Engineer: The target is a DUF6916 domain-containing protein from Methylobacterium: MTLSLGTLSAALFSPLVGEECRLGSPDHTAVAVTLAQCREYPRSTIPGSARTAFSLIFTCPEDTVGGFTGGPCVLTHPTLAEIEPFHVERILAVGYPAGTVALQALFN

The starting nanobody, numbered sequentially along its chain, is: QVQLQESGGGLVQAGGSLRLSCAVSGIIVSGSPTYWYRQAPGKQRELVAIITRRGDPFYADSAKGRFTISRDNTKNTVYLQMDNLKPEDTAVYYCNAFHVHEFYWGQGTQVTVSS

Analyst: Every structure and binding outcome here is a computational prediction, not a measurement.

Engineer: Take glutamate in place of the binder's Phe98, in CDR3. Does binding drop?

Analyst: Yes, predicted binding drops. Phe98 rests against target Tyr41, Gln104 and Leu106, while the variant has no reliable pose. That largely nonpolar patch probably resists a charge. The starting design remains the incumbent.

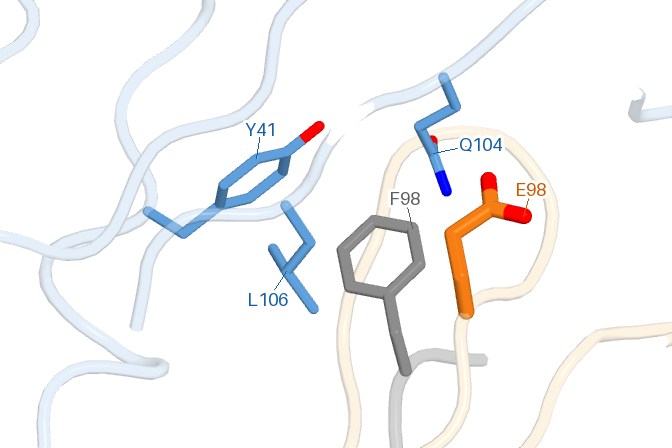
Glutamate (orange) in place of binder Phe98 (gray), with target Tyr41, Gln104 and Leu106 (blue). Throughout, dashed lines are the polar contacts of just the one model drawn; the description keeps to bonds found in a majority of the models.

Engineer: Does tyrosine in place of Phe58, with leucine in place of Phe98, tighten the binder's hold?

Analyst: Seemingly not; its modelled grip loosens. Phe58, in CDR2, covers target Gly70, Gly71, Pro72 and His87. The variant's placement is uncertain, and neither change can be blamed alone.

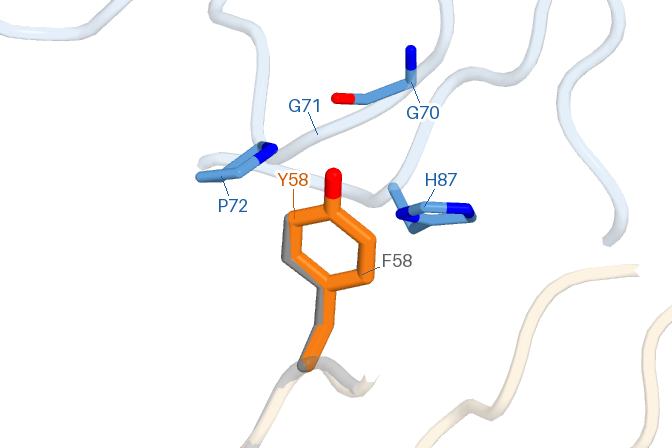
Tyrosine in place of Phe58, overlaid on the earlier pose, with target Gly70, Pro72 and His87.

Engineer: Is aspartate in place of the binder's Thr52 a gain, a loss or neutral?

Analyst: A large predicted gain, and the new incumbent. Threonine touches target Glu89; aspartate also reaches His87. Adjacent negative charges hardly explain a gain, but binder Arg53 now forms a salt bridge with Glu89, so aspartate may help arrange CDR2.

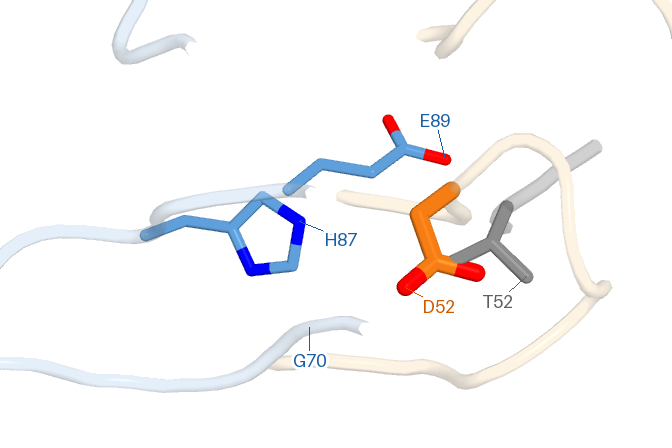
Aspartate in place of Thr52, with target Gly70, His87 and Glu89.

Engineer: Give the binder asparagine in place of Phe58 and threonine in place of Glu102. Does binding fall?

Analyst: Yes, it is predicted to fall steeply. Phe58 lies against target Gly71, Pro72 and His87, and Glu102 hydrogen-bonds to target Ser44. Losing the ring may matter, but no dependable pose shows what either replacement does.

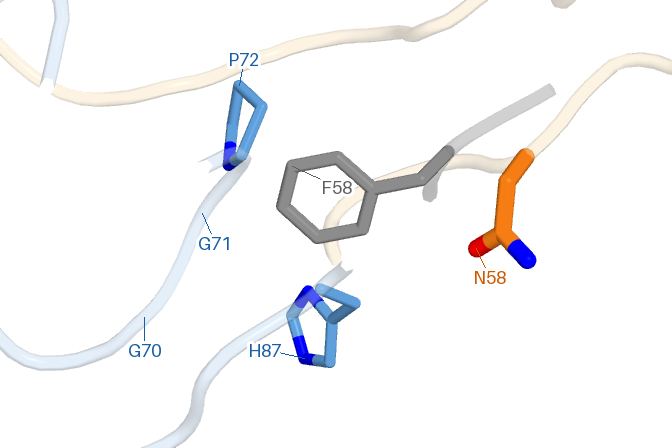
Asparagine in place of Phe58, with target Gly71, Pro72 and His87.

Engineer: Does the binder hold tighter with histidine in place of Arg53 and tyrosine in place of Glu102?

Analyst: Seemingly not; its computed grip is far looser. Histidine still hydrogen-bonds to target Glu89 but lacks arginine's salt bridge and its bond to Gln104. Tyrosine touches target Arg43 and Ser44, moving the hydrogen bond to Arg43's backbone. The missing bridge is one plausible cause.

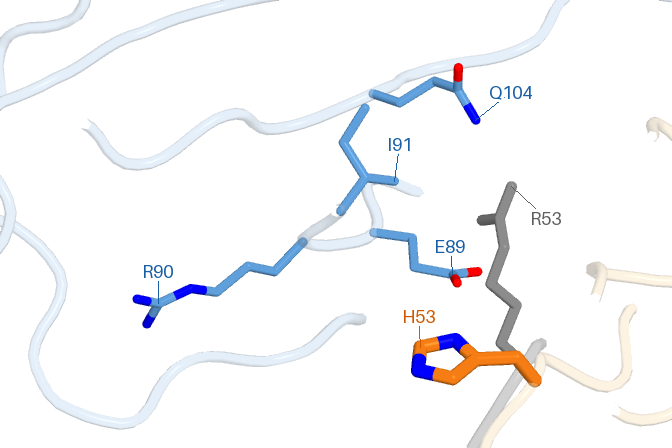
Histidine in place of Arg53, with target Glu89 and Gln104.

Engineer: How would you label leucine in place of Phe98 plus tryptophan in place of Phe103, both in CDR3?

Analyst: A large predicted loss. Phe103 nestles among target Tyr41, Ser44, Ala53, Leu106 and Asn108, sharing Tyr41 and Leu106 with the binder's Phe98. Tryptophan may crowd its site and leucine underfill the other, though the variant cannot be placed reliably.

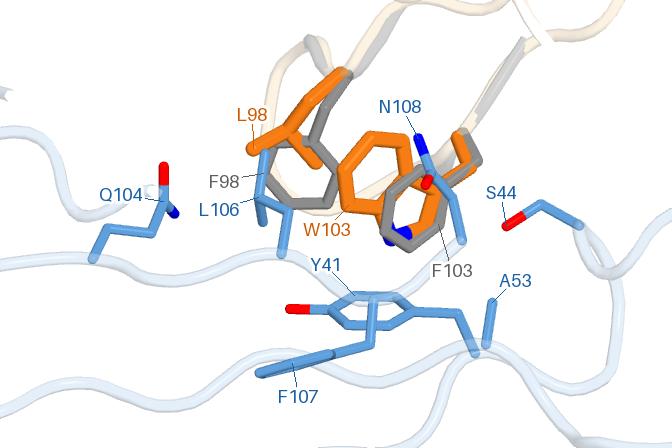
Tryptophan in place of Phe103 and leucine in place of Phe98, overlaid on the earlier pose, with target Tyr41, Leu106 and Asn108.

Engineer: With serine in place of Tyr35 and asparagine in place of Asp52, does the nanobody's binding drop?

Analyst: Yes, sharply, in the prediction. Tyr35 contacts target Leu106 and Asn108, and Asp52 meets target His87 and Glu89. A ring and a charge disappear together, with no trustworthy pose to separate their effects.

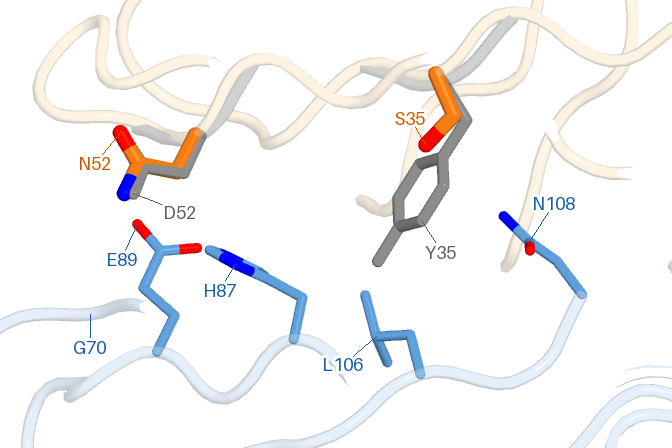
Asparagine in place of Asp52 and serine in place of Tyr35, overlaid on the earlier pose, with target His87, Glu89, Leu106 and Asn108.

Engineer: Does arginine in place of Asp56, with aspartate in place of His101, strengthen the binder's hold?

Analyst: Seemingly yes; predicted binding improves, and both changes join the incumbent. Asp56 has no steady partner, whereas arginine hydrogen-bonds to target Thr69 and lies against Gly70. At binder position 101, a hydrogen bond to target Arg39 becomes a salt bridge. Longer reach and complementary charge could each help.

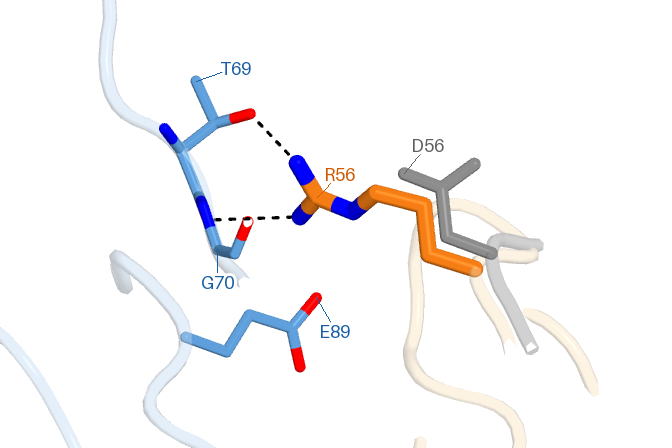
Arginine in place of Asp56, with target Thr69, Gly70 and Glu89.

Engineer: Gain, loss or neutral for a binder with tyrosine in place of Pro33 and leucine in place of Asn96?

Analyst: A large computed loss. Pro33 only grazes target Glu89 and Leu106, while Asn96 hydrogen-bonds to target Asn108. Leucine's side chain cannot make that bond, and tyrosine may be too bulky, but the variant's pose is unresolved.

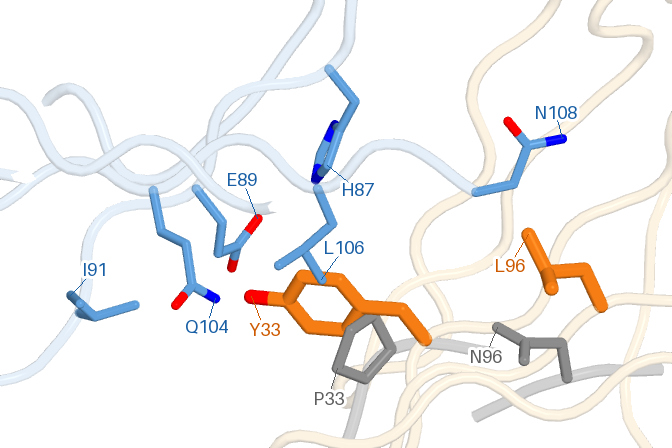
Tyrosine in place of Pro33 and leucine in place of Asn96, with target Glu89, Leu106 and Asn108.

Engineer: Judge aspartate in place of the binder's Arg54. Does binding drop?

Analyst: Yes, modelled binding drops. Arginine forms a salt bridge with target Glu89 and bonds to the backbones of Thr69 and Arg90. Aspartate merely brushes Thr69 and Glu89, probably being too short and repelled by the glutamate.

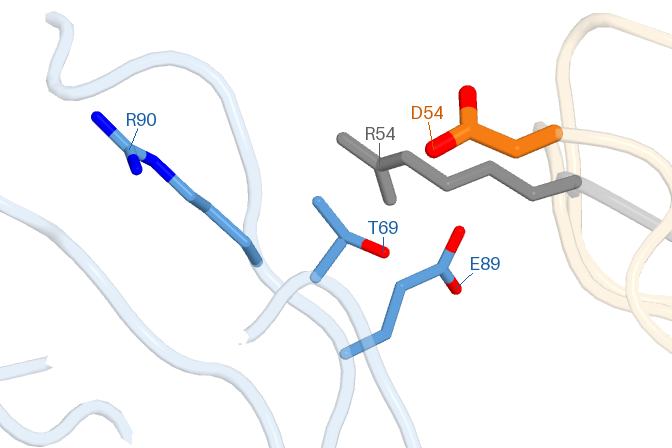
Aspartate in place of Arg54, with target Thr69, Glu89 and Arg90.

Engineer: Does the binder grip harder with tyrosine in place of Arg53 and leucine in place of Phe103?

Analyst: Seemingly not; its expected grip weakens greatly. The changes remove both a charge paired with target Glu89 and a ring seated by target Tyr41 and Leu106. Either could matter, and no convincing pose emerges.

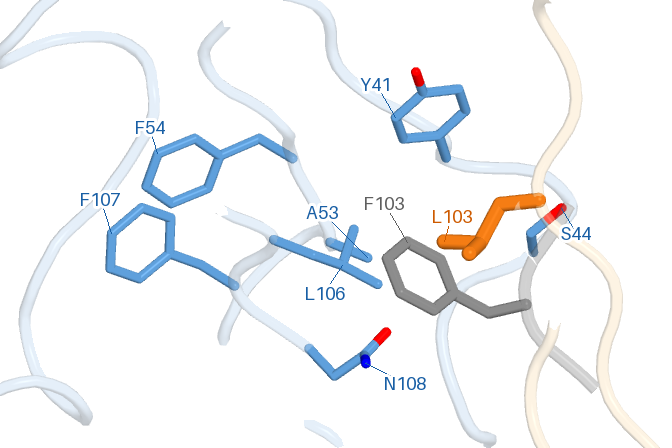
Leucine in place of Phe103, with target Tyr41, Ser44, Ala53, Leu106 and Asn108.

Engineer: What label does leucine in place of the binder's Asp52 get?

Analyst: A large predicted loss. Leucine touches target Gly70 and Glu89 without aspartate's charge conflict, yet binder Arg56 loses its hold on target Thr69. With threonine also faring much worse, aspartate plausibly helps position the nearby CDR2 arginines.

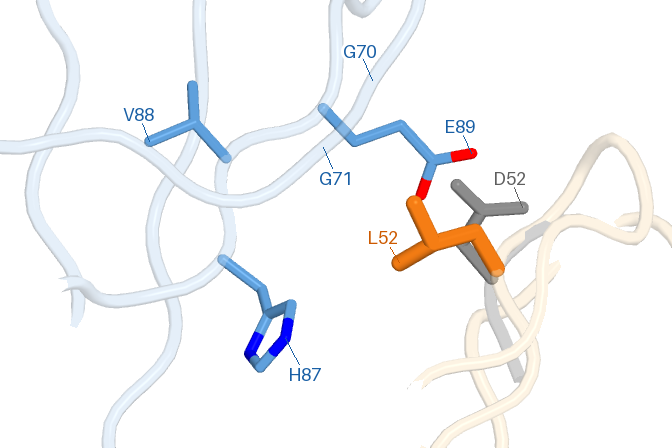
Leucine in place of Asp52, with target Gly70, His87 and Glu89.

Engineer: Give the binder valine in place of Pro33 and tyrosine in place of Phe58. Does binding drop?

Analyst: No, predicted binding climbs, making this the incumbent. Valine settles against target Leu106, which proline only skims. Tyrosine keeps the contact with target Pro72 but gives up His87. Neither earns sole credit, though tyrosine's acceptance here casts suspicion on binder Leu98 in round two.

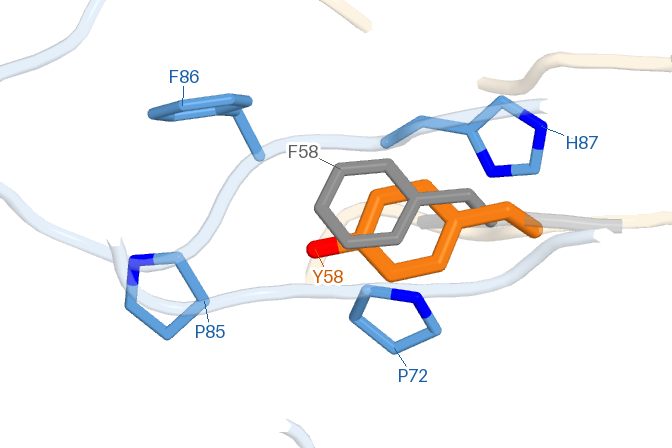
Tyrosine in place of Phe58, with target Pro72, Pro85, Phe86 and His87.

Engineer: Is the binder's hold tighter with glycine in place of Val33 and serine in place of Tyr58?

Analyst: Seemingly not; the modelled hold loosens. Glycine loses target Leu106, and serine trades target Pro72 for a hydrogen bond to His87. New polar contacts apparently do not repay the lost nonpolar packing.

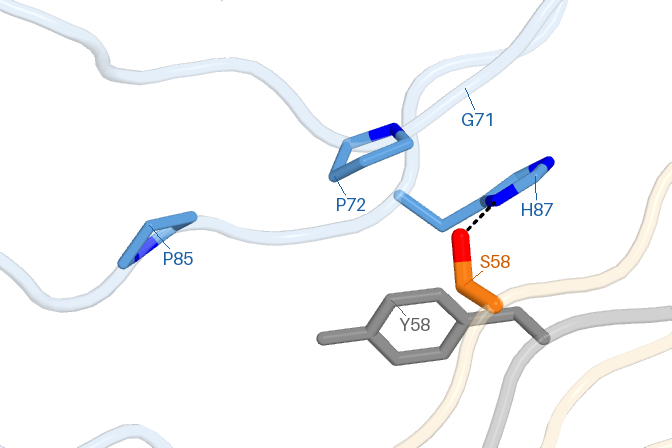
Serine in place of Tyr58, with target Pro72 and His87.

Engineer: Gain, loss or neutral for alanine in place of the binder's Val33 and glycine in place of Arg56?

Analyst: A large computed loss. Alanine leaves target Leu106 and scarcely reaches Glu89, while glycine keeps none of arginine's contacts with target Thr69 and Gly70. Both seem too small, and glycine may also make CDR2 floppier.

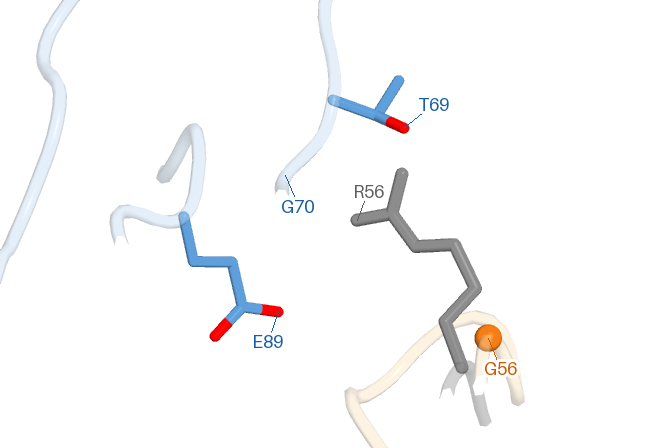
Glycine in place of Arg56, with target Thr69, Gly70 and Glu89.

Engineer: With leucine in place of Tyr35 and lysine in place of Arg53, does the nanobody's binding fall?

Analyst: Yes, predicted binding falls a long way. Leucine hardly reaches target Asn108, where tyrosine rests. Lysine stays positive but loses the bonds to target Glu89 and Gln104, and binder Arg54 loses its salt bridge too. Arginine's broad hydrogen-bonding tip may matter beyond its charge, though this round does not isolate it.

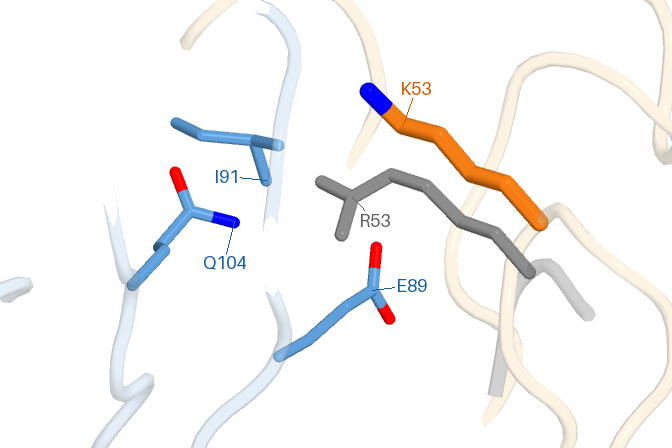
Lysine in place of Arg53, with target Glu89, Ile91 and Gln104.

Engineer: Which design comes out best overall?

Analyst: The incumbent from round thirteen, predicted to bind far better than the start. It carries Val33, Asp52, Arg56, Tyr58 and Asp101: QVQLQESGGGLVQAGGSLRLSCAVSGIIVSGSVTYWYRQAPGKQRELVAIIDRRGRPYYADSAKGRFTISRDNTKNTVYLQMDNLKPEDTAVYYCNAFHVDEFYWGQGTQVTVSS

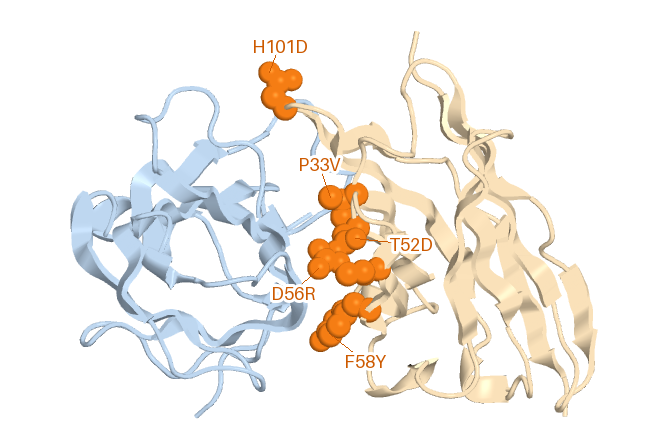
The final complex, with the target pale blue, the binder pale orange and side chains that differ from the start as orange spheres.

Engineer: What does this target want from a binder?

Analyst: The predictions favor an arginine-rich CDR2, with Arg53 and Arg54 facing target Glu89, Arg56 reaching target Thr69, and Asp52 beside them in the loop. They also favor binder Asp101 opposite target Arg39.

For packing, they favor phenylalanines at binder positions 98 and 103 against target Tyr41 and Leu106, a compact nonpolar valine at 33 against Leu106, and an aromatic ring at 58 over target Pro72. Binder Tyr35, Tyr37, Asn96 and Trp105 surround target Asn108 with rings and hydrogen bonds, although Tyr37 and Trp105 are never varied.

They disfavor acidic side chains at binder positions 54 and 98, and leucine at 52. Less certainly, since the evidence comes from paired changes, they argue against replacing Arg53, even with lysine, resizing either CDR3 phenylalanine, losing Asn96's hydrogen bond, or shrinking positions 33, 35, 56 and 58.